# Designing a minibinder against universal stress protein UspA

The starting design is a 72-residue minibinder that lays its third strand alongside a strand of the target, universal stress protein UspA from Hyphomonadaceae.

Target sequence: MFKSILVPIDVEHESSWKTALPEAIELARESTGQITSVAVLKGSQFMVPGAGEPSRVEIEVSKTRNRLISILSNYQNQIEINHDVRIGRIGPQILHAATSCNADLIVMASHRPEMKDYLIGPNAVHVVRHSPRSVLVLRKFE

Starting binder: LLEEIRRIARRNPDIELEEYYDEETGSYHIFVRRKSRPYVVILVSSRGSPKPPAELLEYLLPLVRRMVRRRR

Predicted structure:
């Protein structure tokens, strides 16, 4: 039974939560568990000239949080869902978020269609290889 | 549970199942997909276990059954 599930989401790509979030809710509901959904802003996007200014960073975090809250609002009546926004390298920050919420399962999508023979994307590979917790990677082909 | 998943894959040519144990991380990996329209479910056990937890296999089995039942 899974009592605390982490669901990483890319707020700009519906494929990152369309399958993963409903499946995580189903798993957590069986144990009266909770879900934490994390969105990671890549630290590298703030390394170009001008992009790393504090006001710009705060704007991007606020936008991401609002989009995440909006996405999660469609699911809030089914289970307790918490949100988290982080900045950094996507794989490592997913692992840090899992530690922060004491997740016993990470449920994430893999959506890299440009590599036809790839089963999972590089962020999911990093999480799978380095997680001390169980990881479920889901991919739905259009 | 794992043997039942294996049996389903053997009986259904459109279902591809791959298993391997990553000795470096101590993780057991299961990849399940449909060949015609991939729907990939990847299950990784916790470190130090040669097989996934029964709870994850109990979750995975219904998903694999749904892959078989999905109609064109």
């Amino acid at each position: 039974m899974f009592k605390s599930i982490l669901v990483p989401i890319d707020v700009e790509h519906e494929s990152s939560w369309k399958t993963a979030l409903p499946e995580a809710i189903e798993l957590a509901r069986e144990s009266t568990g909770q879900i934490t959904s994390v969105a990671v802003l890549k630290g590298s996007q703030f390394m170009v000239p001008g992009a790393g200014e504090p006001s710009r960073v705060e704007i991007e975090v606020s936008k991401t949080r609002n989009r995440l809250i909006s996405i999660l609002s469609n699911y809030q009546n089914q289970i307790e869902i918490n949100h988290d926004v982080r900045i950094g390298r996507i794989g490592p920050q997913i692992l840090h978020a899992a530690t922060s919420c004491n997740a016993d399962l990470i449920v994430m999508a893999s959506h890299r269609p440009e590599m036809k023979d790839y089963l999972i994307g590089p962020n999911a590979v990093h999480v799978v290889r380095h997680s001390p917790r169980s990881v479920l990677v889901l991919r739905k082909f259009e | 549970l794992l043997e039942e998943i294996r049996r389903i894959a053997r009986r259904n040519p459109d279902i591809e199942l791959e298993e391997y144990y990553d000795e470096e991380t101590g993780s057991y990996h299961i990849f399940v997909r449909r060949k015609s329209r991939p729907y990939v479910v990847i299950l990784v056990s916790s470190r130090g276990s040669p097989k996934p937890p029964a709870e994850l296999l109990e979750y995975l089995l219904p998903l694999v059954r749904r892959m078989v039942r999905r109609r064109r």

Binder V40, I42 and V44 form backbone hydrogen bonds with target R139, V137 and V135. The binder's second helix covers target F2, L27, L105 and L136, while binder D22 and E24 form salt bridges with target R129.

The structures and all effects on binding are computed, not measured in an experiment. Each candidate changes the parent sequence, meaning the best binder so far, and is compared with it.

## 1. E55D

Binder E55, in the second helix, rests against target M1 and F2. With E55D, the binder is predicted to bind about as strongly as the parent sequence. The shorter aspartate keeps F2 but loses M1, suggesting that this M1 contact adds little. The change is not kept.

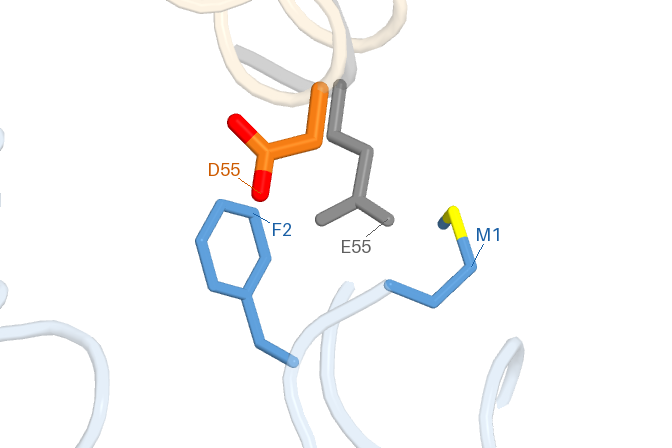
E55D beside target M1 and F2, with the old side chain gray, the new one orange and target residues blue, as in all close-ups. Only one of the repeated predictions is pictured each time, with dashes for its possible hydrogen bonds; only those that persist from model to model count as bonds in the text.

## 2. V41A

Binder V41, in the third strand, packs against target L138. On this prediction, V41A would make binding about the same. The pose shifts: A41 now hydrogen-bonds to the backbone of target R139 in place of binder V40, and binder I42 takes over L138. The new pairing may offset the lost packing. The parent sequence stays.

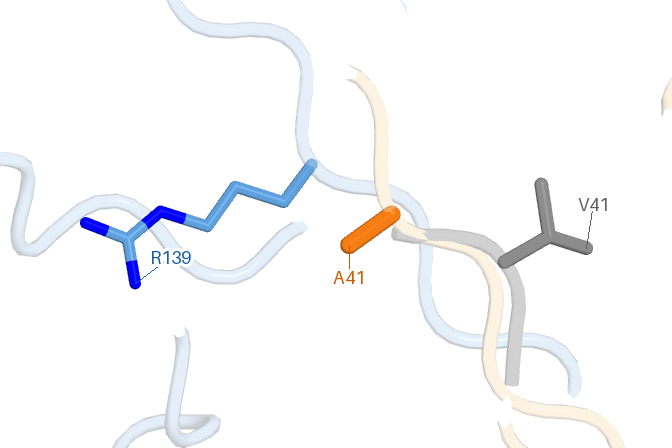
V41A near target R139, with the old binder laid onto the new pose.

## 3. Y59D

Binder Y59, in the second helix, hydrogen-bonds to target E23 and lies against L27 and L136. Versus the parent sequence, Y59D is predicted to be the weaker binder, and it is dropped. No reliable pose emerges. Aspartate probably fails to cover the leucines and brings a negative charge near E23.

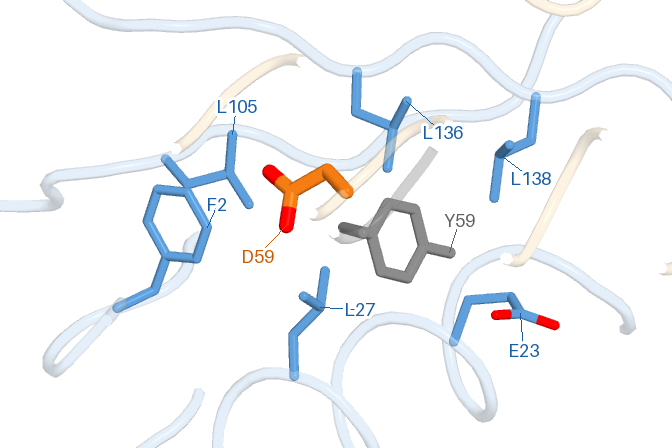
Y59D laid onto the earlier design's pose, near target E23, L27 and L136.

## 4. Y39W, I42M and R66Y

In the third strand, binder Y39 touches target K140, and I42 packs against I120 and V137. Helical R66 forms a salt bridge with target E23. If Y39W, I42M and R66Y are made, the binder is expected to bind worse, so the parent sequence stands. The pose is uncertain, and no single change can be blamed.

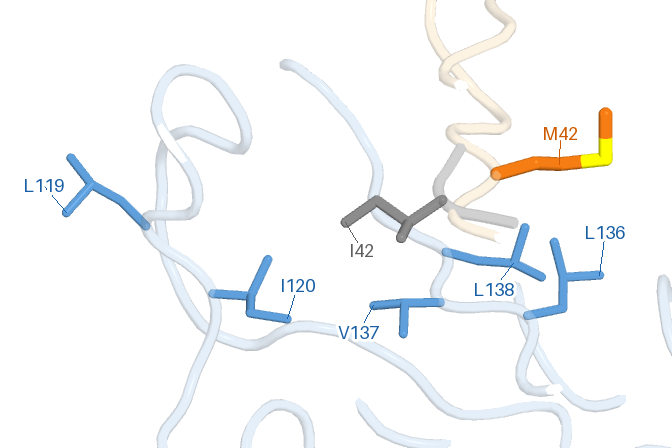
I42M among target L119, I120 and V137.

## 5. P38G

Binder P38 begins the third strand and rests on target F141. With P38G, predicted binding comes out stronger, and this candidate becomes the parent sequence. Glycine only grazes target R139 and F141, but at the strand's far end binder S46 gains contacts with target R133 and S134, and R47 with S131. Removing the rigid proline may let the whole strand settle more favorably.

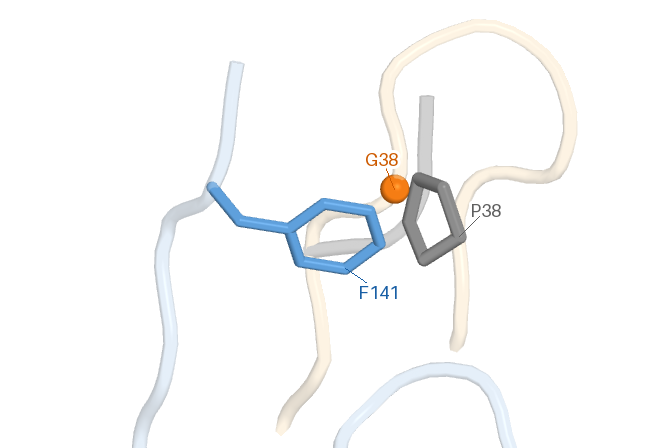
P38G beside target F141.

## 6. V40Y, V44H and E55V

Binder V40 and V44 pair with the target strand, V44 also touches target V128, and E55 meets M1 and F2. With V40Y, V44H and E55V, the binder is predicted to bind more weakly, and the changes are discarded. Its placement is unresolved. Polar histidine may suit V128 poorly, but its effect is not isolated.

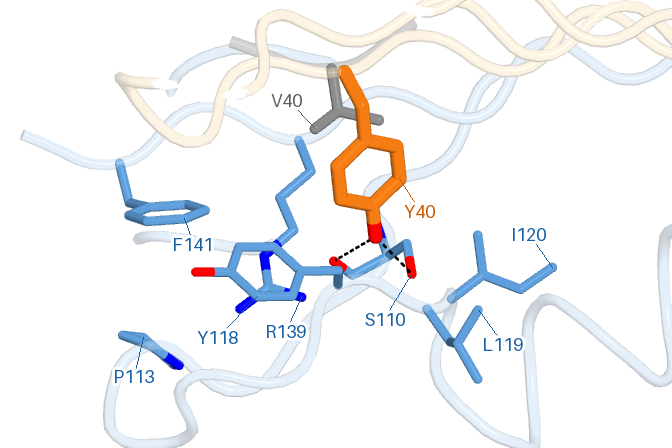
V40Y near target L119, I120 and R139.

## 7. R37E, R47M and E55S

In the binder's loops, R37 brushes target E142 and R47 lies against S131 and P132, while helical E55 meets M1 and F2. On this prediction, R37E, R47M and E55S would make binding weaker, and none is kept. E37 and S55 make only glancing contacts, M47 has no lasting partner, and binder S46 loses its hydrogen bond to target S134. These small losses probably add up.

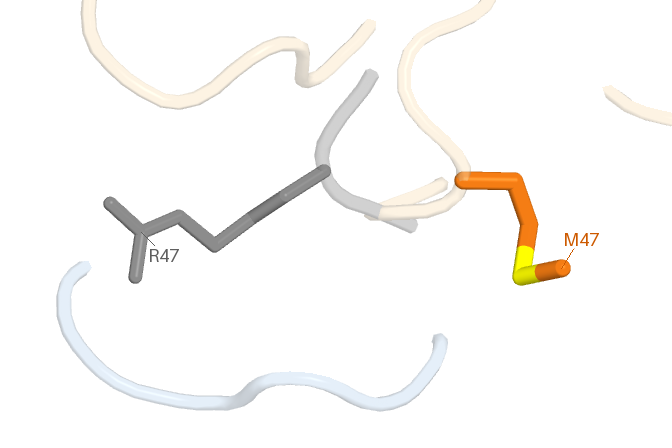
R47M with the old binder laid onto the new pose and no target residue close enough to draw.

## 8. I42F, R47K and L56I

Binder I42 packs against target I120, R47 against S131 and P132, and helical L56 against F2 and L105. Versus the parent sequence, the I42F, R47K and L56I variant is predicted to be the weaker binder and is set aside. The pose cannot be trusted. Both hydrophobic changes alter side-chain shape, which may matter more here than hydrophobicity alone.

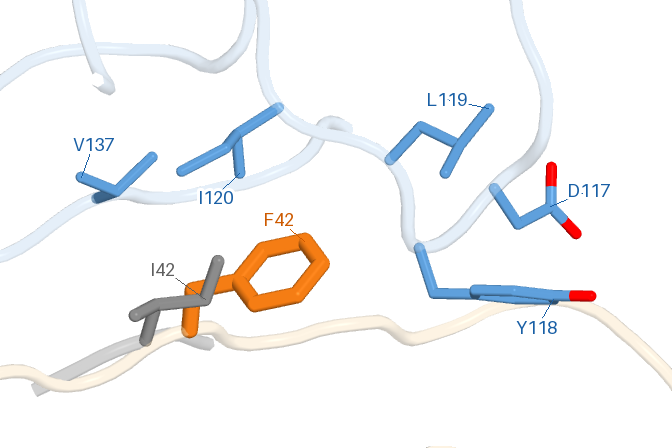
I42F near target L119, I120 and V137.

## 9. Y39F, L56Y and E58L

Binder Y39 touches target R139 and K140, L56 meets F2 and L105, and helical E58 has no regular partner. If Y39F, L56Y and E58L are made, the binder is expected to bind far worse, so the parent sequence remains. No dependable pose forms. Tyrosine at 56 may crowd the space leucine fills, though the other changes could contribute.

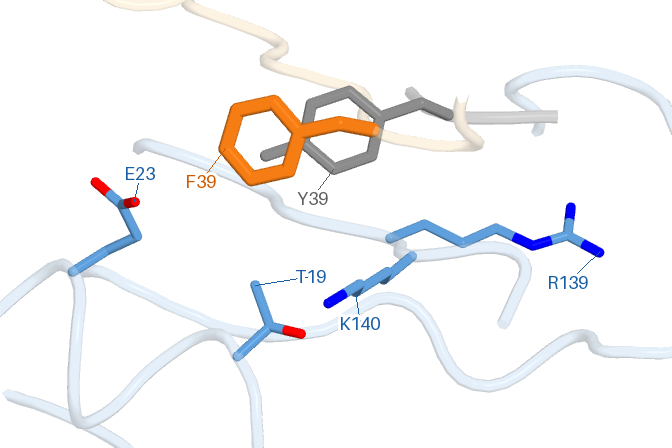
Y39F near target R139 and K140.

## 10. E24A, G38A and E55D

Binder E24, in a loop, pairs with target R129, G38 grazes R139 and F141, and E55 meets M1 and F2. With E24A, G38A and E55D, predicted binding comes out weaker, and the candidate is dropped. A38 gains a backbone hydrogen bond to target F141, but the salt bridge disappears, along with contacts from binder S46 and R47. E55D alone made little difference earlier, so the other two changes are likelier causes.

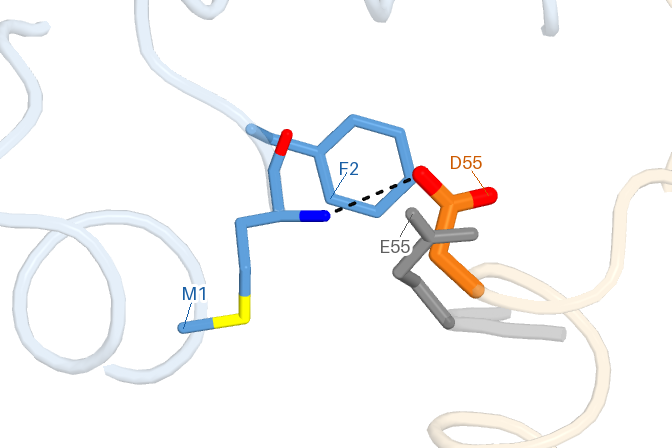
E55D beside target M1 and F2.

## 11. D22S, E24N and V40I

Binder D22, in the first strand, and E24 both form salt bridges with target R129, while V40 pairs with R139. With D22S, E24N and V40I, the binder is predicted to bind more weakly and is not retained. I40 keeps the backbone bond and touches target F141, but neither neutral replacement holds R129. Losing that charge pairing plausibly outweighs the added packing.

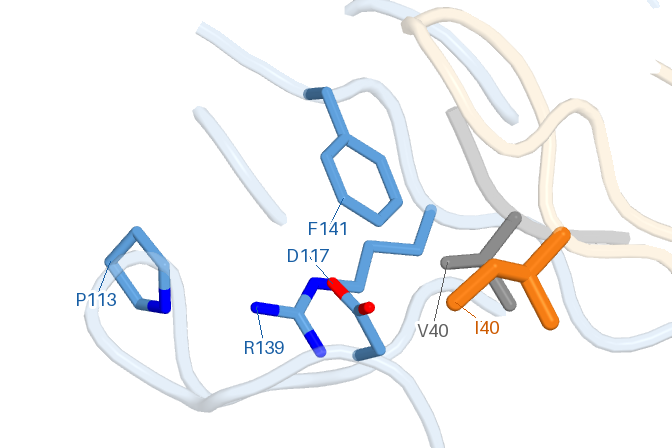
V40I near target R139 and F141.

## 12. F31L, Y39R and S46E

Binder F31, in the second strand, touches target Y118, and Y39 meets R139 and K140. Loop residue S46 contacts target R133 and S134. On this prediction, F31L, Y39R and S46E would make binding stronger, and all three enter the parent sequence. L31 packs against target L119, R39 makes only light contact, and E46 adds a salt bridge to R133 while keeping the S134 hydrogen bond. The new charge pair is an attractive explanation, although it is not tested alone.

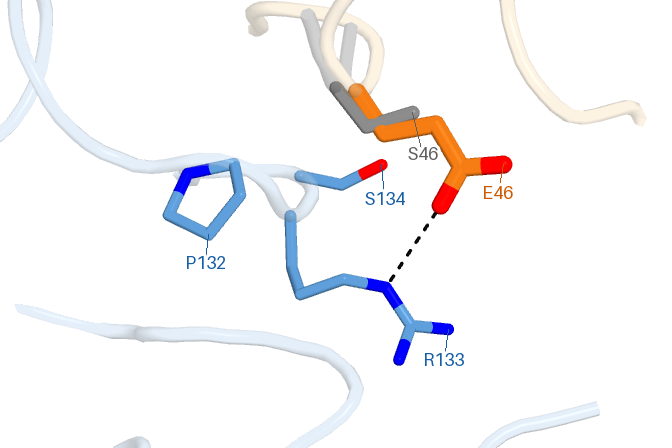
S46E beside target P132, R133 and S134.

## 13. L43F, V44A and R66L

In the third strand, binder L43 skims target V135 and V44 packs against V128. R66 now has no stable partner. Versus the parent sequence, the L43F, V44A and R66L variant is predicted to be much the weaker binder and is discarded. F43 reaches target S134 and L66 stays unengaged. A44 keeps its backbone bond but loses V128, and binder E55 and L56 lose target F2. Packing appears to suffer at both strand and helix.

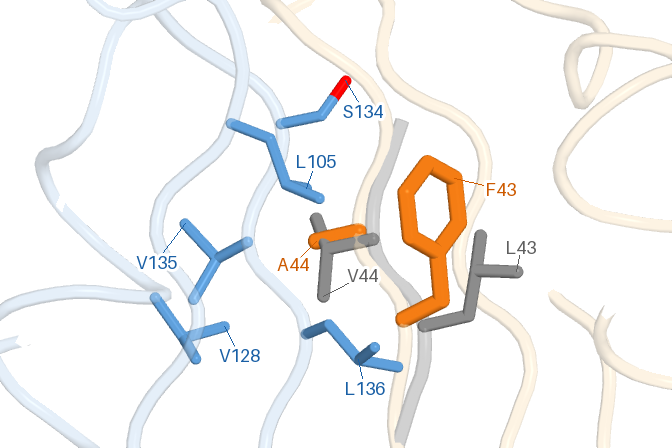
V44A and L43F near target V128, S134 and V135.

## 14. T25E, I42E and R66M

Binder T25, in a loop, brushes target R129, I42 packs against I120, and R66 is unengaged. If T25E, I42E and R66M are made, the binder is expected to bind far worse, and the parent sequence stands. The pose is indeterminate. The chief suspect is I42E, which puts a charge at a hydrophobic site.

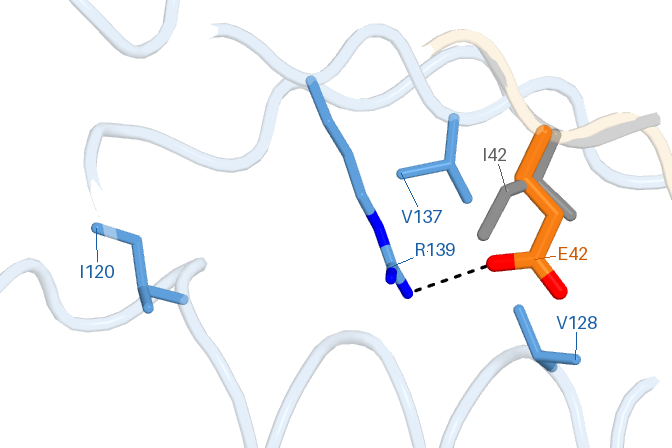
I42E near target I120, V128 and V137.

## 15. V40W, L63R and R66K

Binder V40 pairs with and packs against target R139, while helical L63 and R66 lack consistent contacts. With V40W, L63R and R66K, predicted binding comes out about equal, so the parent sequence stays. W40 also reaches target S110, I120 and V137, R63 forms salt bridges with E23 and E26, and K66 remains free. The contacts do not explain why nothing is gained.

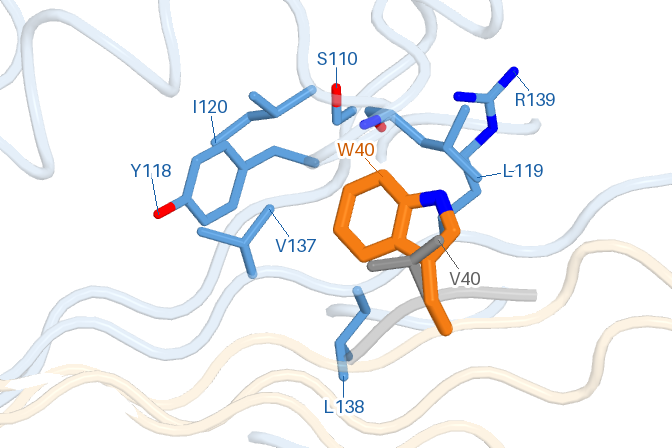
V40W among target S110, I120, V137 and R139.

## 16. H29M, V41M and V44N

Binder H29, in the second strand, grazes target V128, V41 packs against L138, and V44 against V128. With H29M, V41M and V44N, the binder is predicted to bind far more weakly and is dropped. M29 and N44 both touch target V128, but M41 hardly meets L138, and binder R47 loses S131 and P132. Burying a polar amide against V128 may be costly even with the backbone bond intact.

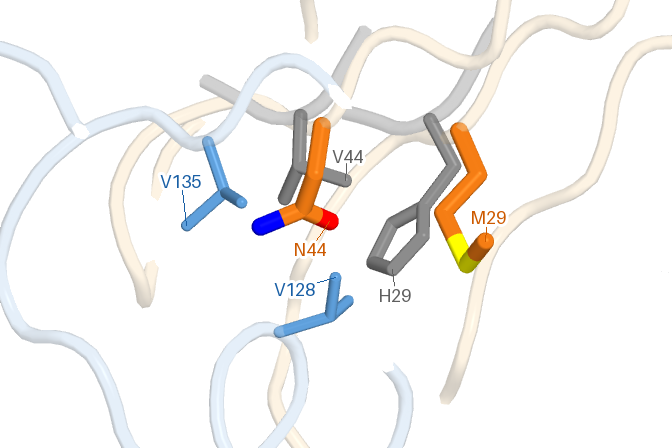
V44N and H29M beside target V128 and V135.

## 17. R39A, L43K and R66V

Binder R39 lightly touches target R139, K140 and F141, L43 skims V135, and R66 has no fixed partner. On this prediction, R39A, L43K and R66V would make binding far weaker, and none is kept. No credible pose results, and such light original contacts do not account for the loss.

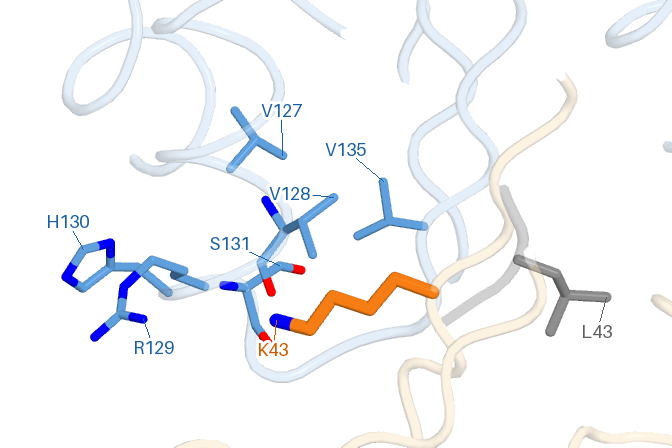
L43K laid onto the earlier design's pose, near target V128, R129 and V135.

## 18. L31I, R37N and E55Q

Binder L31 packs against target L119, and R37 brushes F141 and E142. E55 rests on target M1 and F2 and hydrogen-bonds to the M1 backbone. Versus the parent sequence, the L31I, R37N and E55Q variant is predicted to be much the stronger binder, and it becomes the new parent. I31 keeps target L119, now also touched by binder V40. N37 forms a backbone hydrogen bond with target K140, and Q55 bonds to the backbones of both M1 and F2. Unlike glutamate, glutamine can donate as well as accept hydrogen bonds, which may help, though the three changes share the credit.

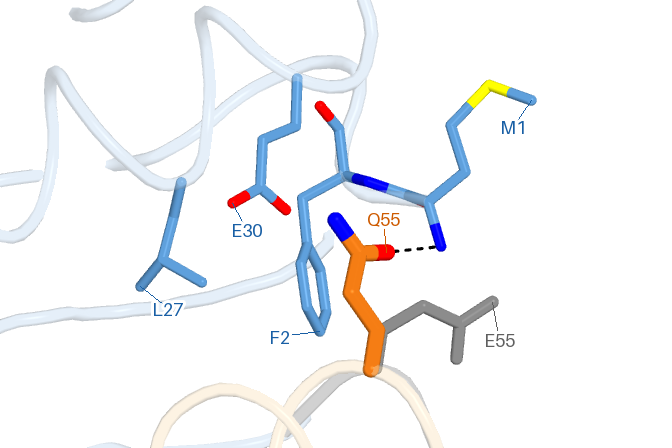
E55Q near target M1, F2, L27 and E30.

## 19. R39Y, V40A and L43Y

Binder R39 now hydrogen-bonds to the backbone of target K140 and rests on F141. V40 packs against target L119 and R139, and L43 skims V135. If R39Y, V40A and L43Y are made, the binder is expected to bind worse, so the parent sequence remains. Y43 gains a hydrogen bond to target S134, but Y39 loses the one to K140, and A40 no longer reaches L119. Binder I42 and L56 also lose target I120 and L105, so thinner hydrophobic packing is a likely cause.

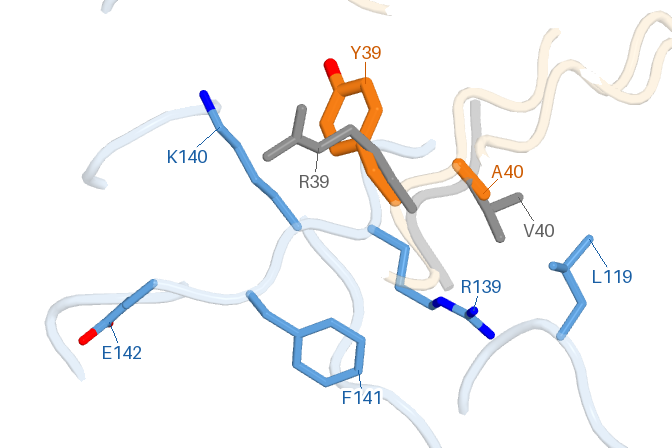
V40A and R39Y near target L119, R139, K140 and F141.

## What the target wants from a binder

The best design is candidate 18, which differs from the start by F31I, R37N, P38G, Y39R, S46E and E55Q. It is predicted to bind far more strongly than the start, with a confidently modelled interface.

Final binder: LLEEIRRIARRNPDIELEEYYDEETGSYHIIVRRKSNGRVVILVSERGSPKPPAQLLEYLLPLVRRMVRRRR

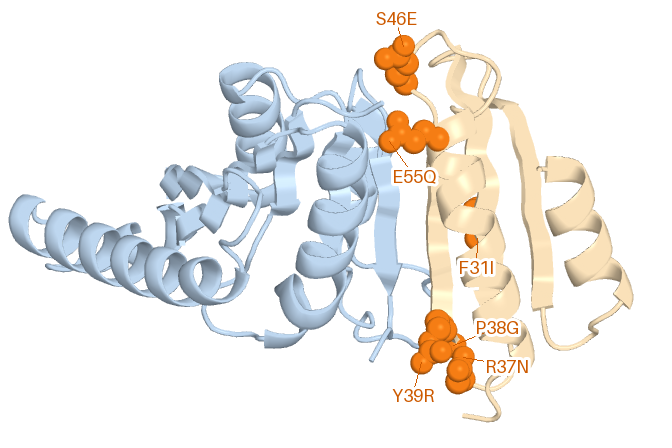
The final complex, with the target pale blue, the binder pale orange and side chains that differ from the start as orange spheres.

The predictions favor a binder strand paired with target V135, V137 and R139. Binder V40, V41, I42 and V44, helped by I31, supply branched hydrophobic side chains for target L119, I120, V128 and L138. On the helix, they favor leucine at 56 against target F2 and L105, and tyrosine at 59, covering L27 and L136 while bonding to E23.

Around this core, they favor glycine over proline at binder position 38 and polar partners at the edges: N37 and R39 for target K140, E46 for R133, R47 along P132, and Q55 for the backbone of M1 and F2.

The predictions argue against aspartate at binder position 59 and, less directly because the changes come in groups, against small or polar residues at 44, reshaping 42 or 56, burying a charge at 42, and neutralizing the acids facing target R129. Added bulk and extra contacts alone do not ensure stronger predicted binding.